Researcher: The target is a retroviral aspartyl protease from a Leptospiraceae bacterium, possibly just one domain of it: MGKVIEKVKLINYDDVSACKRGYVSKEEIRFLETDAIIDTGSVMSSLPRKIVEQLGLLIEPENQVRLVYADGRKESVPKANGLTIIMFGRNWTGECICQENSDHVIIGQIPLEQMDLVVDCNKQAVYPNPENPDQVTLLAL

The starting design is a 69-residue minibinder: YLEVDFRYGSVRIDPDRDTQNVVSEDDDGRIFHFYFRRLDDDFYRVSLRYKDDNGNEQSEVFRAPARRR

Computed backbone of the complex, before any changes:
């Protein structure tokens, strides 16, 4: 089974907001670039704790998520807030899972849908929705 | 001047300035971009940017003493 891997930029949105409000300079915004596994089978994205800490994201230990793995193993993990993901010039901001025992950044289905990105598992590729390549386009009711 | 240590070496700054951008290069040619902001009489908040060995842009934040000696 092939993995879909993409370079992404991860940003601390609290720093972005502070910069916009004039409390910090652009040089003070915390970010990093890294490879991420694109996983449409996961609802939420997840980051290793070391990356959450490097970014300075707020961990909320009272807000746990139970993970159930394919082998039946279960694990409770906290959430982290204020993650901005940038890929293909599109962005998403929200919460992620903070994992203690993982080295992988995983991008789940929520940011993929909100960034209008198409995942082609057969070609092991992710790209902007080719029907709307210039702008994120979402169906509304 | 004030010499500030960081993970990959040291950098000289002007301790009379409340903010400053400084660029330094290590012996291997890696370029480090610093932004110093004085928090109080005792410390700077230091924002450091550089490309890692994989070419990925990284940022780090730490505190450095604002006093000589």
């Amino acid at each position: 089974m092939g993995k879909v891997i993409e370079k992404v930029k991860l940003i601390n949105y609290d720093d972005v907001s502070a910069c916009k409000r004039g409390y910090v300079s652009k040089e003070e915004i915390r970010f990093l670039e890294t490879d991420a596994i694109i996983d449409t089978g996961s609802v939420m994205s997840s980051l290793p704790r070391k990356i959450v800490e490097q970014l300075g994201l707020l961990i909320e230990p009272e807000n746990q998520v139970r993970l159930v793995y394919a082998d039946g193993r279960k694990e409770s993990v906290p959430k982290a807030n204020g993650l901005t993901i940038i890929m293909f010039g599109r962005n998403w901001t929200g919460e992620c899972i903070c994992q203690e025992n993982s080295d992988h950044v995983i991008i789940g289905q929520i940011p993929l849908e909100q960034m209008d990105l198409v995942v082609d598992c057969n070609k092991q590729a992710v790209y902007p929705n080719p029907e709307n390549p210039d702008q994120v386009t979402l169906l509304a009711l | 001047y004030l010499e500030v240590d960081f993970r990959y070496g040291s950098v000289r700054i002007d301790p009379d300035r409340d903010t400053q951008n400084v660029v330094s290069e290590d012996d291997d040619g890696r370029i480090f971009h610093f932004y110093f902001r004085r928090l109080d009489d005792d410390f700077y908040r230091v924002s450091l940017r550089y490309k890692d060995d994989n070419g990925n842009e990284q940022s780090e934040v730490f505190r450095a003493p604002a006093r000589r000696r």

How does it sit?

Modeller: All structures and binding changes here are computed predictions, not laboratory measurements. The binder's sixth strand pairs with a target strand, with backbone hydrogen bonds from E57 to target E33 and from S59 to target F31. Nearby, binder Y35, R37 and R45 gather around E28 in a short target helix.

Researcher: Binder G55, in strand six, only grazes target E33. Is G55->D enhancing, neutral or detrimental?

Modeller: Enhancing, by prediction, so this mutant becomes the parent, the design that further mutations build on. D55 also just grazes target E33, so the contacts don't explain the gain.

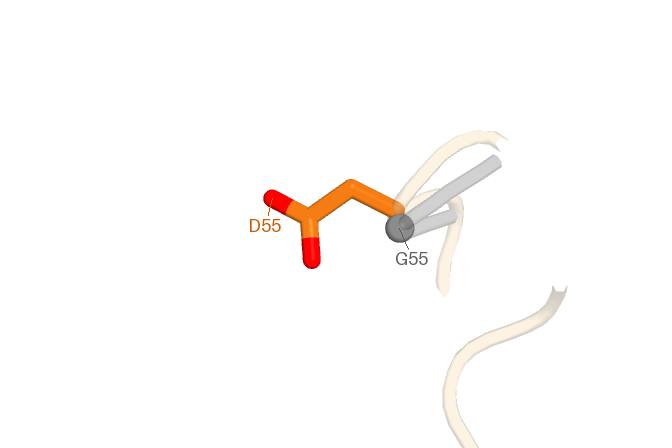
G55->D, with the old side chain gray and the new one orange; target residues, blue in close-ups, are too distant to appear here. Only one of the repeated predictions is pictured each time, with dashes for its possible hydrogen bonds; the text goes by what most predictions agree on, which may be fewer bonds.

Researcher: Binder Y35 rests on target S25, E27 and E28, loop residue N54 has no steady contact, and E57 lies against target F31 and E33. Are Y35->F, N54->I and E57->Q together neutral?

Modeller: No, they are predicted to be very detrimental, with no reliable bound pose. The parent stays. Losing the tyrosine hydroxyl might matter, but the mutations can't be separated.

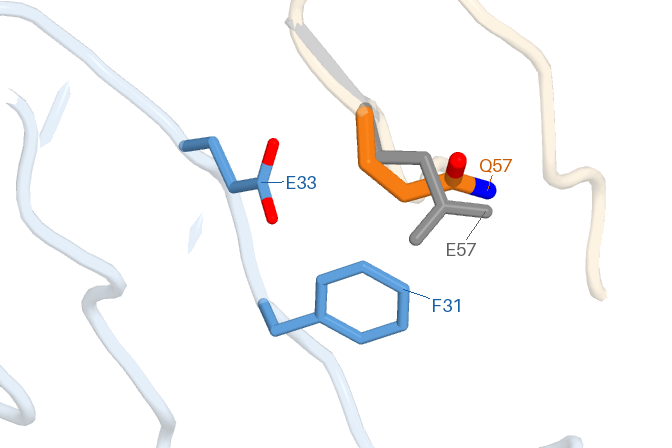
E57->Q beside target F31 and E33.

Researcher: Binder S24, V46 and N54 make no steady target contact. With S24->T, V46->A and N54->K, should we expect improvement?

Modeller: Yes, improvement is expected, and all three carry forward. T24 and A46 stay off the target, while K54 merely brushes target K7, which offers no clear explanation.

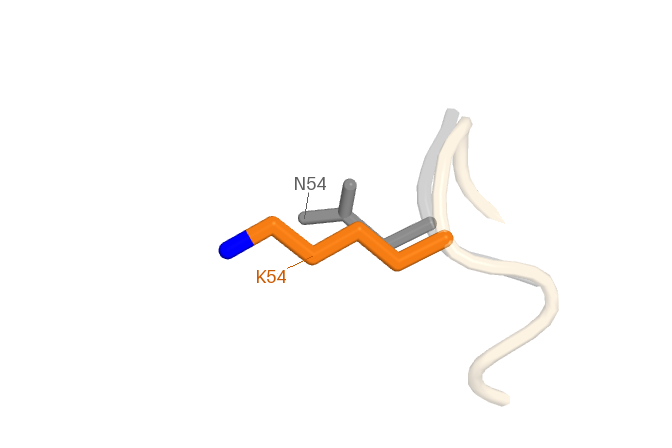
N54->K, with no target residue near enough to draw.

Researcher: Binder N21 grazes target E27, Y35 lies on the target helix, and R45 forms a salt bridge with target E28. How would you classify N21->Y with Y35->E and R45->I?

Modeller: Strongly detrimental in the prediction, and not kept. No dependable pose emerges. Adding an acid and removing a base plausibly suits the acidic target E27 and E28 poorly, though no single mutation can be blamed.

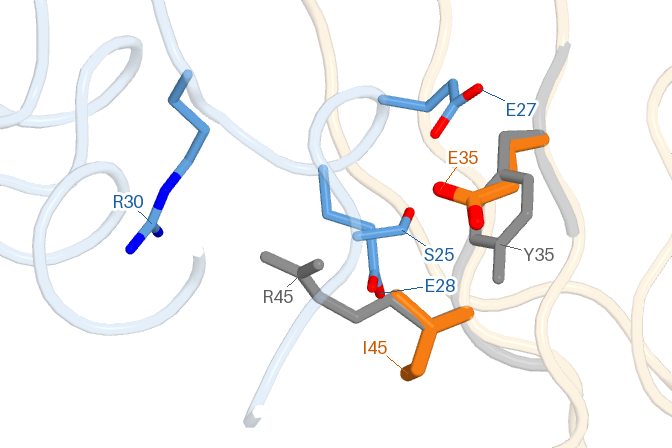
R45->I and Y35->E laid onto the parent's pose, with target S25, E27, E28 and R30.

Researcher: Binder I31, F34 and L48, in strands four and five, have no lasting target contact. Is combining I31->E, F34->M and L48->F neutral?

Modeller: No, it's predicted to be beneficial, and this is the new parent. The replacements don't engage the target either, so any effect may be indirect, perhaps through the binder's own sheet.

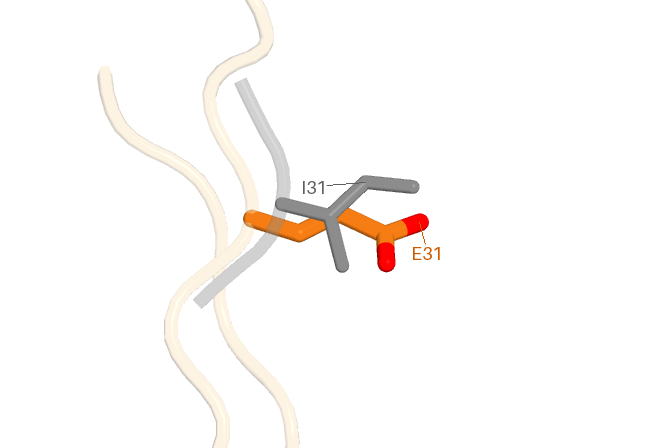
I31->E, with no target residue within drawing range.

Researcher: Binder Y35 covers target S25, E27 and E28, R37 packs and pairs its charge with target E28, and D55 skims target K7 and E33. Should Y35->W, R37->L and D55->G improve things?

Modeller: No, expect a steep decline, so the parent stands. The mutant can't be placed with confidence. A bulkier ring, a lost positive charge and the reversal of an earlier gain could each contribute.

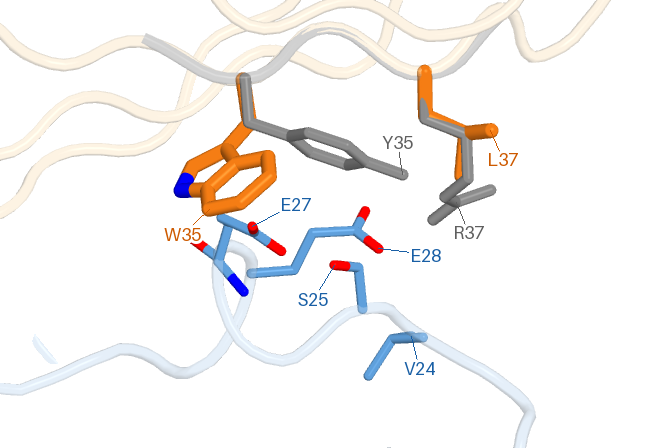
Y35->W and R37->L overlaid on the parent's pose, near target V24, S25, E27 and E28.

Researcher: Binder V61, in strand six, leans on target R30. Is V61->Q enhancing, neutral or detrimental?

Modeller: Severely detrimental, as modelled, leaving no trustworthy pose. Valine stays. Its compact, branched side chain favors strands and probably fits against the target arginine's hydrocarbon stem better than a longer, polar one.

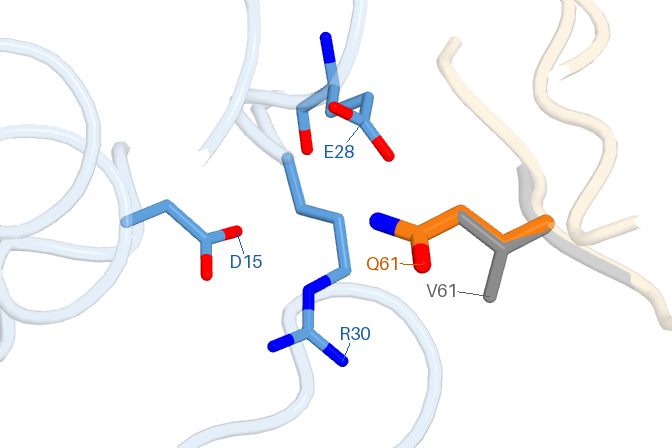
V61->Q placed on the parent's pose, with target D15, E28 and R30.

Researcher: Binder R37, in strand four, packs against target E28 and forms a salt bridge with it. Is R37->H a neutral change?

Modeller: No, it's predicted to be detrimental, and arginine is retained. H37 still touches target E28 and hydrogen-bonds to it, but the salt bridge is gone. A shorter, mostly uncharged histidine is likely a poorer partner for that carboxylate.

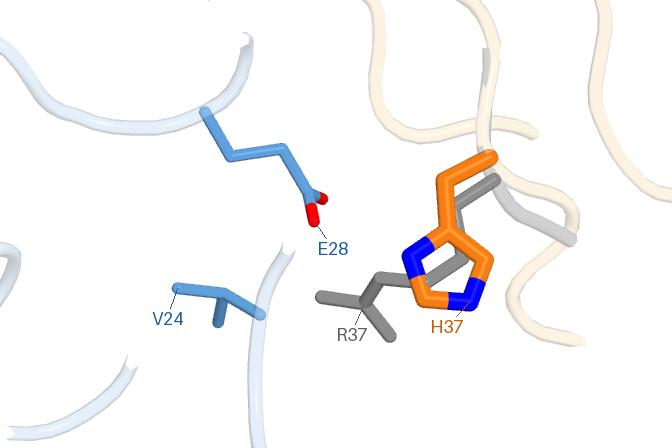
R37->H beside target V24 and E28.

Researcher: Binder S10, V23 and H33, in strands two to four, lack steady target contacts. Would S10->T, V23->T and H33->S improve the binder?

Modeller: No, expect no meaningful change, and the parent stays. The new residues also remain off the interface, which may be why they matter little together.

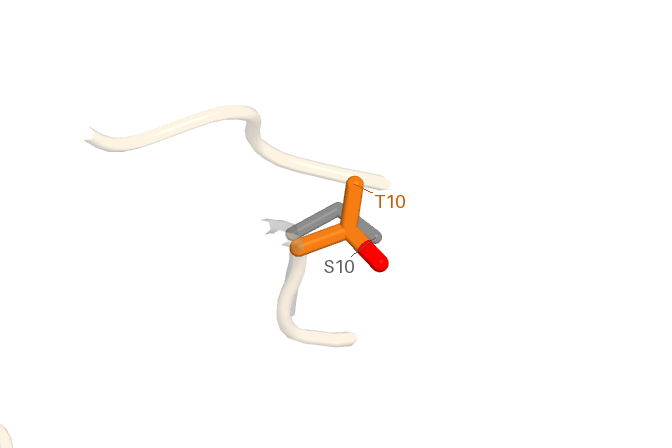
S10->T, with no target residue close enough to show.

Researcher: Binder S59 lies against target F31, hydrogen-bonding to its backbone through both side chain and backbone. The serine's backbone also bonds to target Q54. How would you classify S59->Q?

Modeller: Enhancing, in the prediction, and it joins the parent. Q59 keeps the packing and backbone pairing with target F31 but gives up serine's other bonds. It now rests on target E27 and hydrogen-bonds to the backbone of target K26, E27 and I29. Glutamine's longer reach probably lets its amide tie the paired strands to the target helix.

Elsewhere, binder S47 gains a hydrogen bond to the target E27 backbone, binder E60 bonds to target Q54, and binder Q58 settles on target L32. Target E33 loses its packing with binder E57 and its backbone's bond to binder Q58.

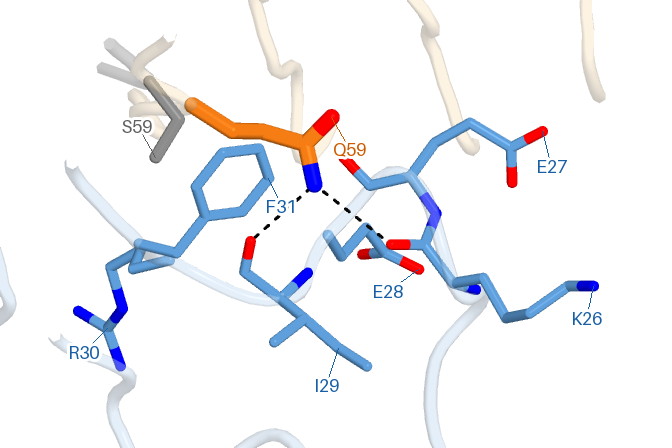
S59->Q among target K26, E27, E28, I29, R30 and F31.

Researcher: Binder V61 now sits against target E28 and R30. Is V61->E neutral for binding?

Modeller: No, it's predicted to be highly detrimental, without a credible pose, and is dropped. Glutamate could in principle pair with target R30, but target E28 is close too. Since uncharged glutamine also fares badly, losing valine's compact, nonpolar shape is the likelier common cause.

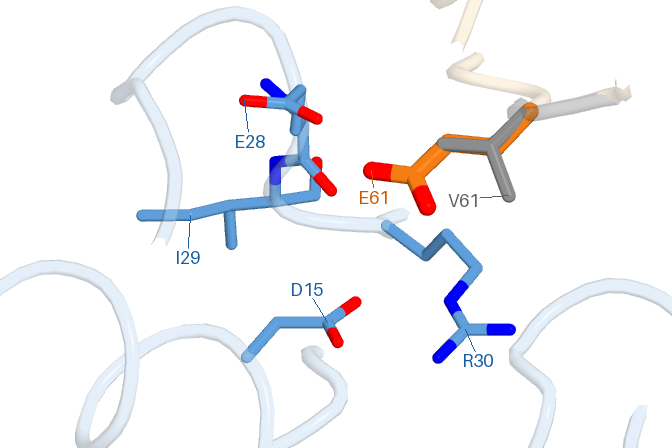
V61->E set onto the parent's pose, with target D15, E28, I29 and R30.

Researcher: Binder N21 brushes target E27, R37 pairs with target E28, and Q58 touches target L32 while bonding to target Q54. Should we expect a gain from N21->Y, R37->H and Q58->W?

Modeller: No, expect a large decline and no reliable pose. None is kept. R37->H is unfavorable alone in an earlier parent, and tryptophan may crowd the paired strands, but their shares are unknown.

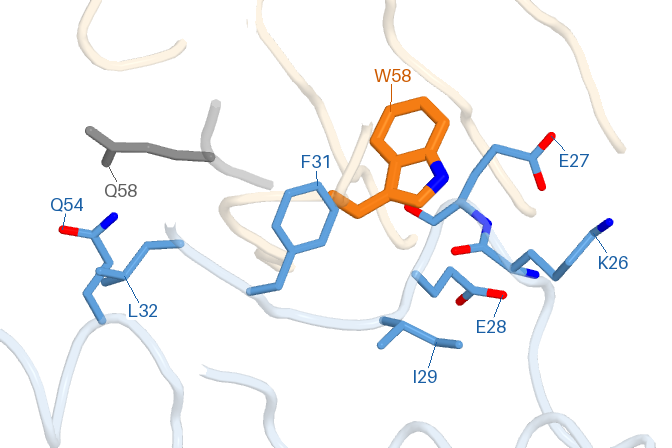
Q58->W laid onto the parent's pose, with target residues including F31, L32 and Q54.

Researcher: Binder N56, in strand six, hydrogen-bonds to target K7 and rests against target E33. How does N56->W classify?

Modeller: As strongly detrimental to predicted affinity, so asparagine stays. The mutant finds no convincing placement. A large ring probably can't reproduce the small amide's bonding between those charged side chains.

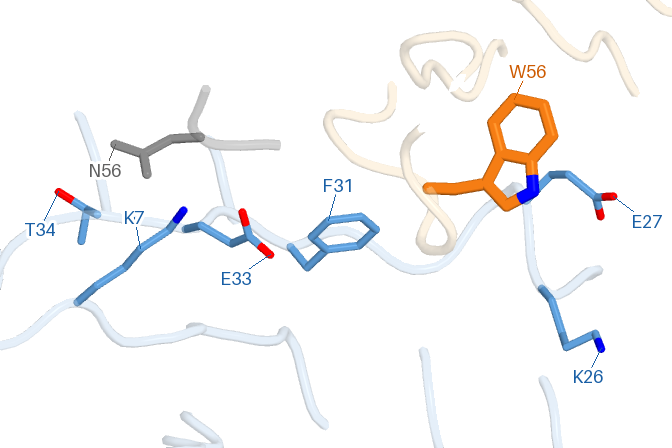
N56->W overlaid on the parent's pose, with target residues including K7, F31 and E33.

Researcher: Binder R45, in strand five, pairs with target E28 but lies near the like charge of target R30. Is R45->Y neutral?

Modeller: No, the computed effect is very detrimental, and the parent is unchanged. The pose becomes uncertain. The salt bridge seems to be worth more than any relief from repulsion, though the ring may also fit poorly.

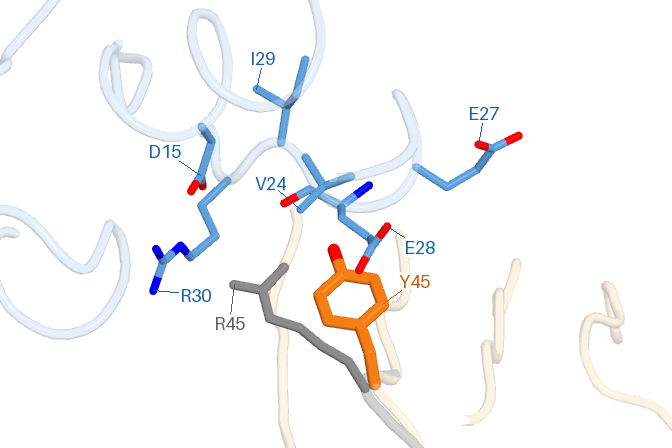
R45->Y placed on the parent's pose, with target residues including E27, E28 and R30.

Researcher: Back at binder N56, with its contacts to target K7 and E33, would N56->F bring improvement?

Modeller: No, expect a sharp decline, again without a dependable pose, so it isn't adopted. Both aromatics add bulk and remove the amide, suggesting that this site prefers something small and polar.

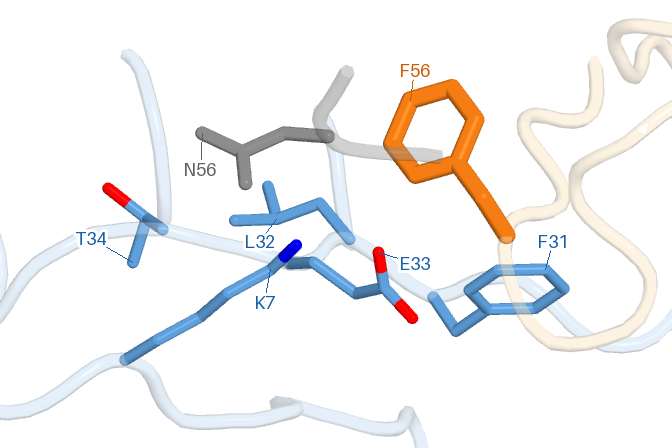
N56->F set onto the parent's pose, near target K7, F31, L32, E33 and T34.

Researcher: Binder R37 and R45 form salt bridges with target E28, while E57 rests on target F31 and pairs backbones with target E33. How would you classify R37->K with R45->I and E57->S?

Modeller: Heavily detrimental, by prediction, with no settled pose, so the parent holds. Isoleucine removes a charge, lysine alters the reach of another, and serine offers less packing surface. Any of these could contribute.

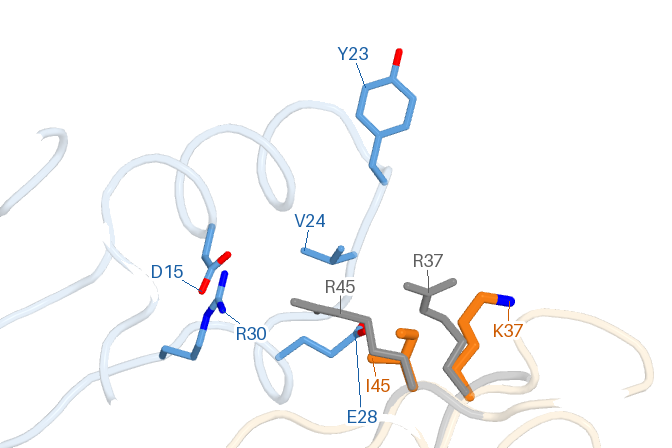
R37->K and R45->I laid onto the parent's pose, with target D15, Y23, V24, E28 and R30.

Researcher: Binder Y35 spans target S25, E27 and E28, R37 pairs with target E28, and E57 touches target F31 beside the like-charged target E33. Are Y35->L, R37->V and E57->M neutral together?

Modeller: No, they are predicted to be very detrimental and aren't kept. L35 packs only against target E27, and V37 hardly reaches target E28. M57 keeps the backbone bonds and lies on target F31 and E33, while binder Q58 regains its bond to the target E33 backbone. With strand pairing intact, the loss probably arises at the target helix, though no mutation is isolated.

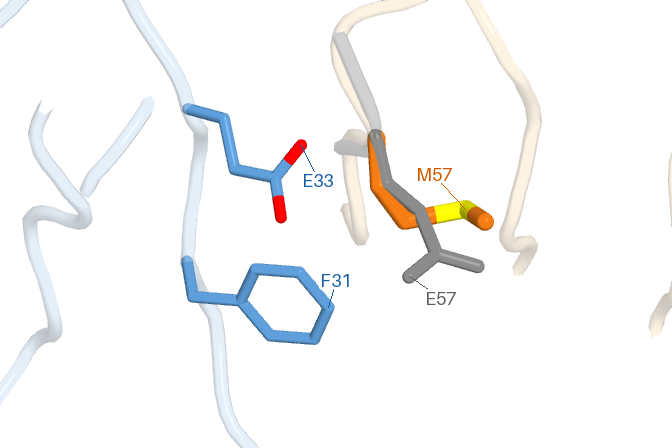
E57->M beside target F31 and E33.

Researcher: Which design is best overall?

Modeller: The one carrying S24->T, I31->E, F34->M, V46->A, L48->F, N54->K, G55->D and S59->Q. It is predicted to be far better than the start, with a confidently modelled interface.

Its sequence is: YLEVDFRYGSVRIDPDRDTQNVVTEDDDGREFHMYFRRLDDDFYRASFRYKDDKDNEQQEVFRAPARRR

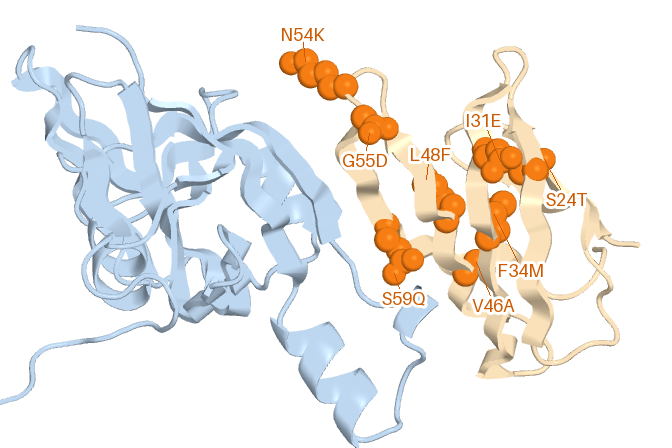
The final complex, with the target pale blue, the binder pale orange and side chains that differ from the start as orange spheres.

Researcher: What does this target want from a binder?

Modeller: The predictions favor a strand that pairs with target F31 and E33 through binder positions 59 and 57. Along it, they favor a small amide at 56 for target K7, glutamine at 59 to reach the backbone around the target helix, and compact valine at 61 against target E28 and R30. Binder Q58 and E60 add hydrogen bonds to target Q54.

They also favor arginines at binder 37 and 45 for target E28. Binder Y35 covers the helix, though its importance is less certain because it changes only alongside other mutations. They disfavor aromatics at binder 56, longer polar side chains at 61, and giving up either arginine's charge. Mutations with little or no target contact can help too, for reasons the contacts don't reveal.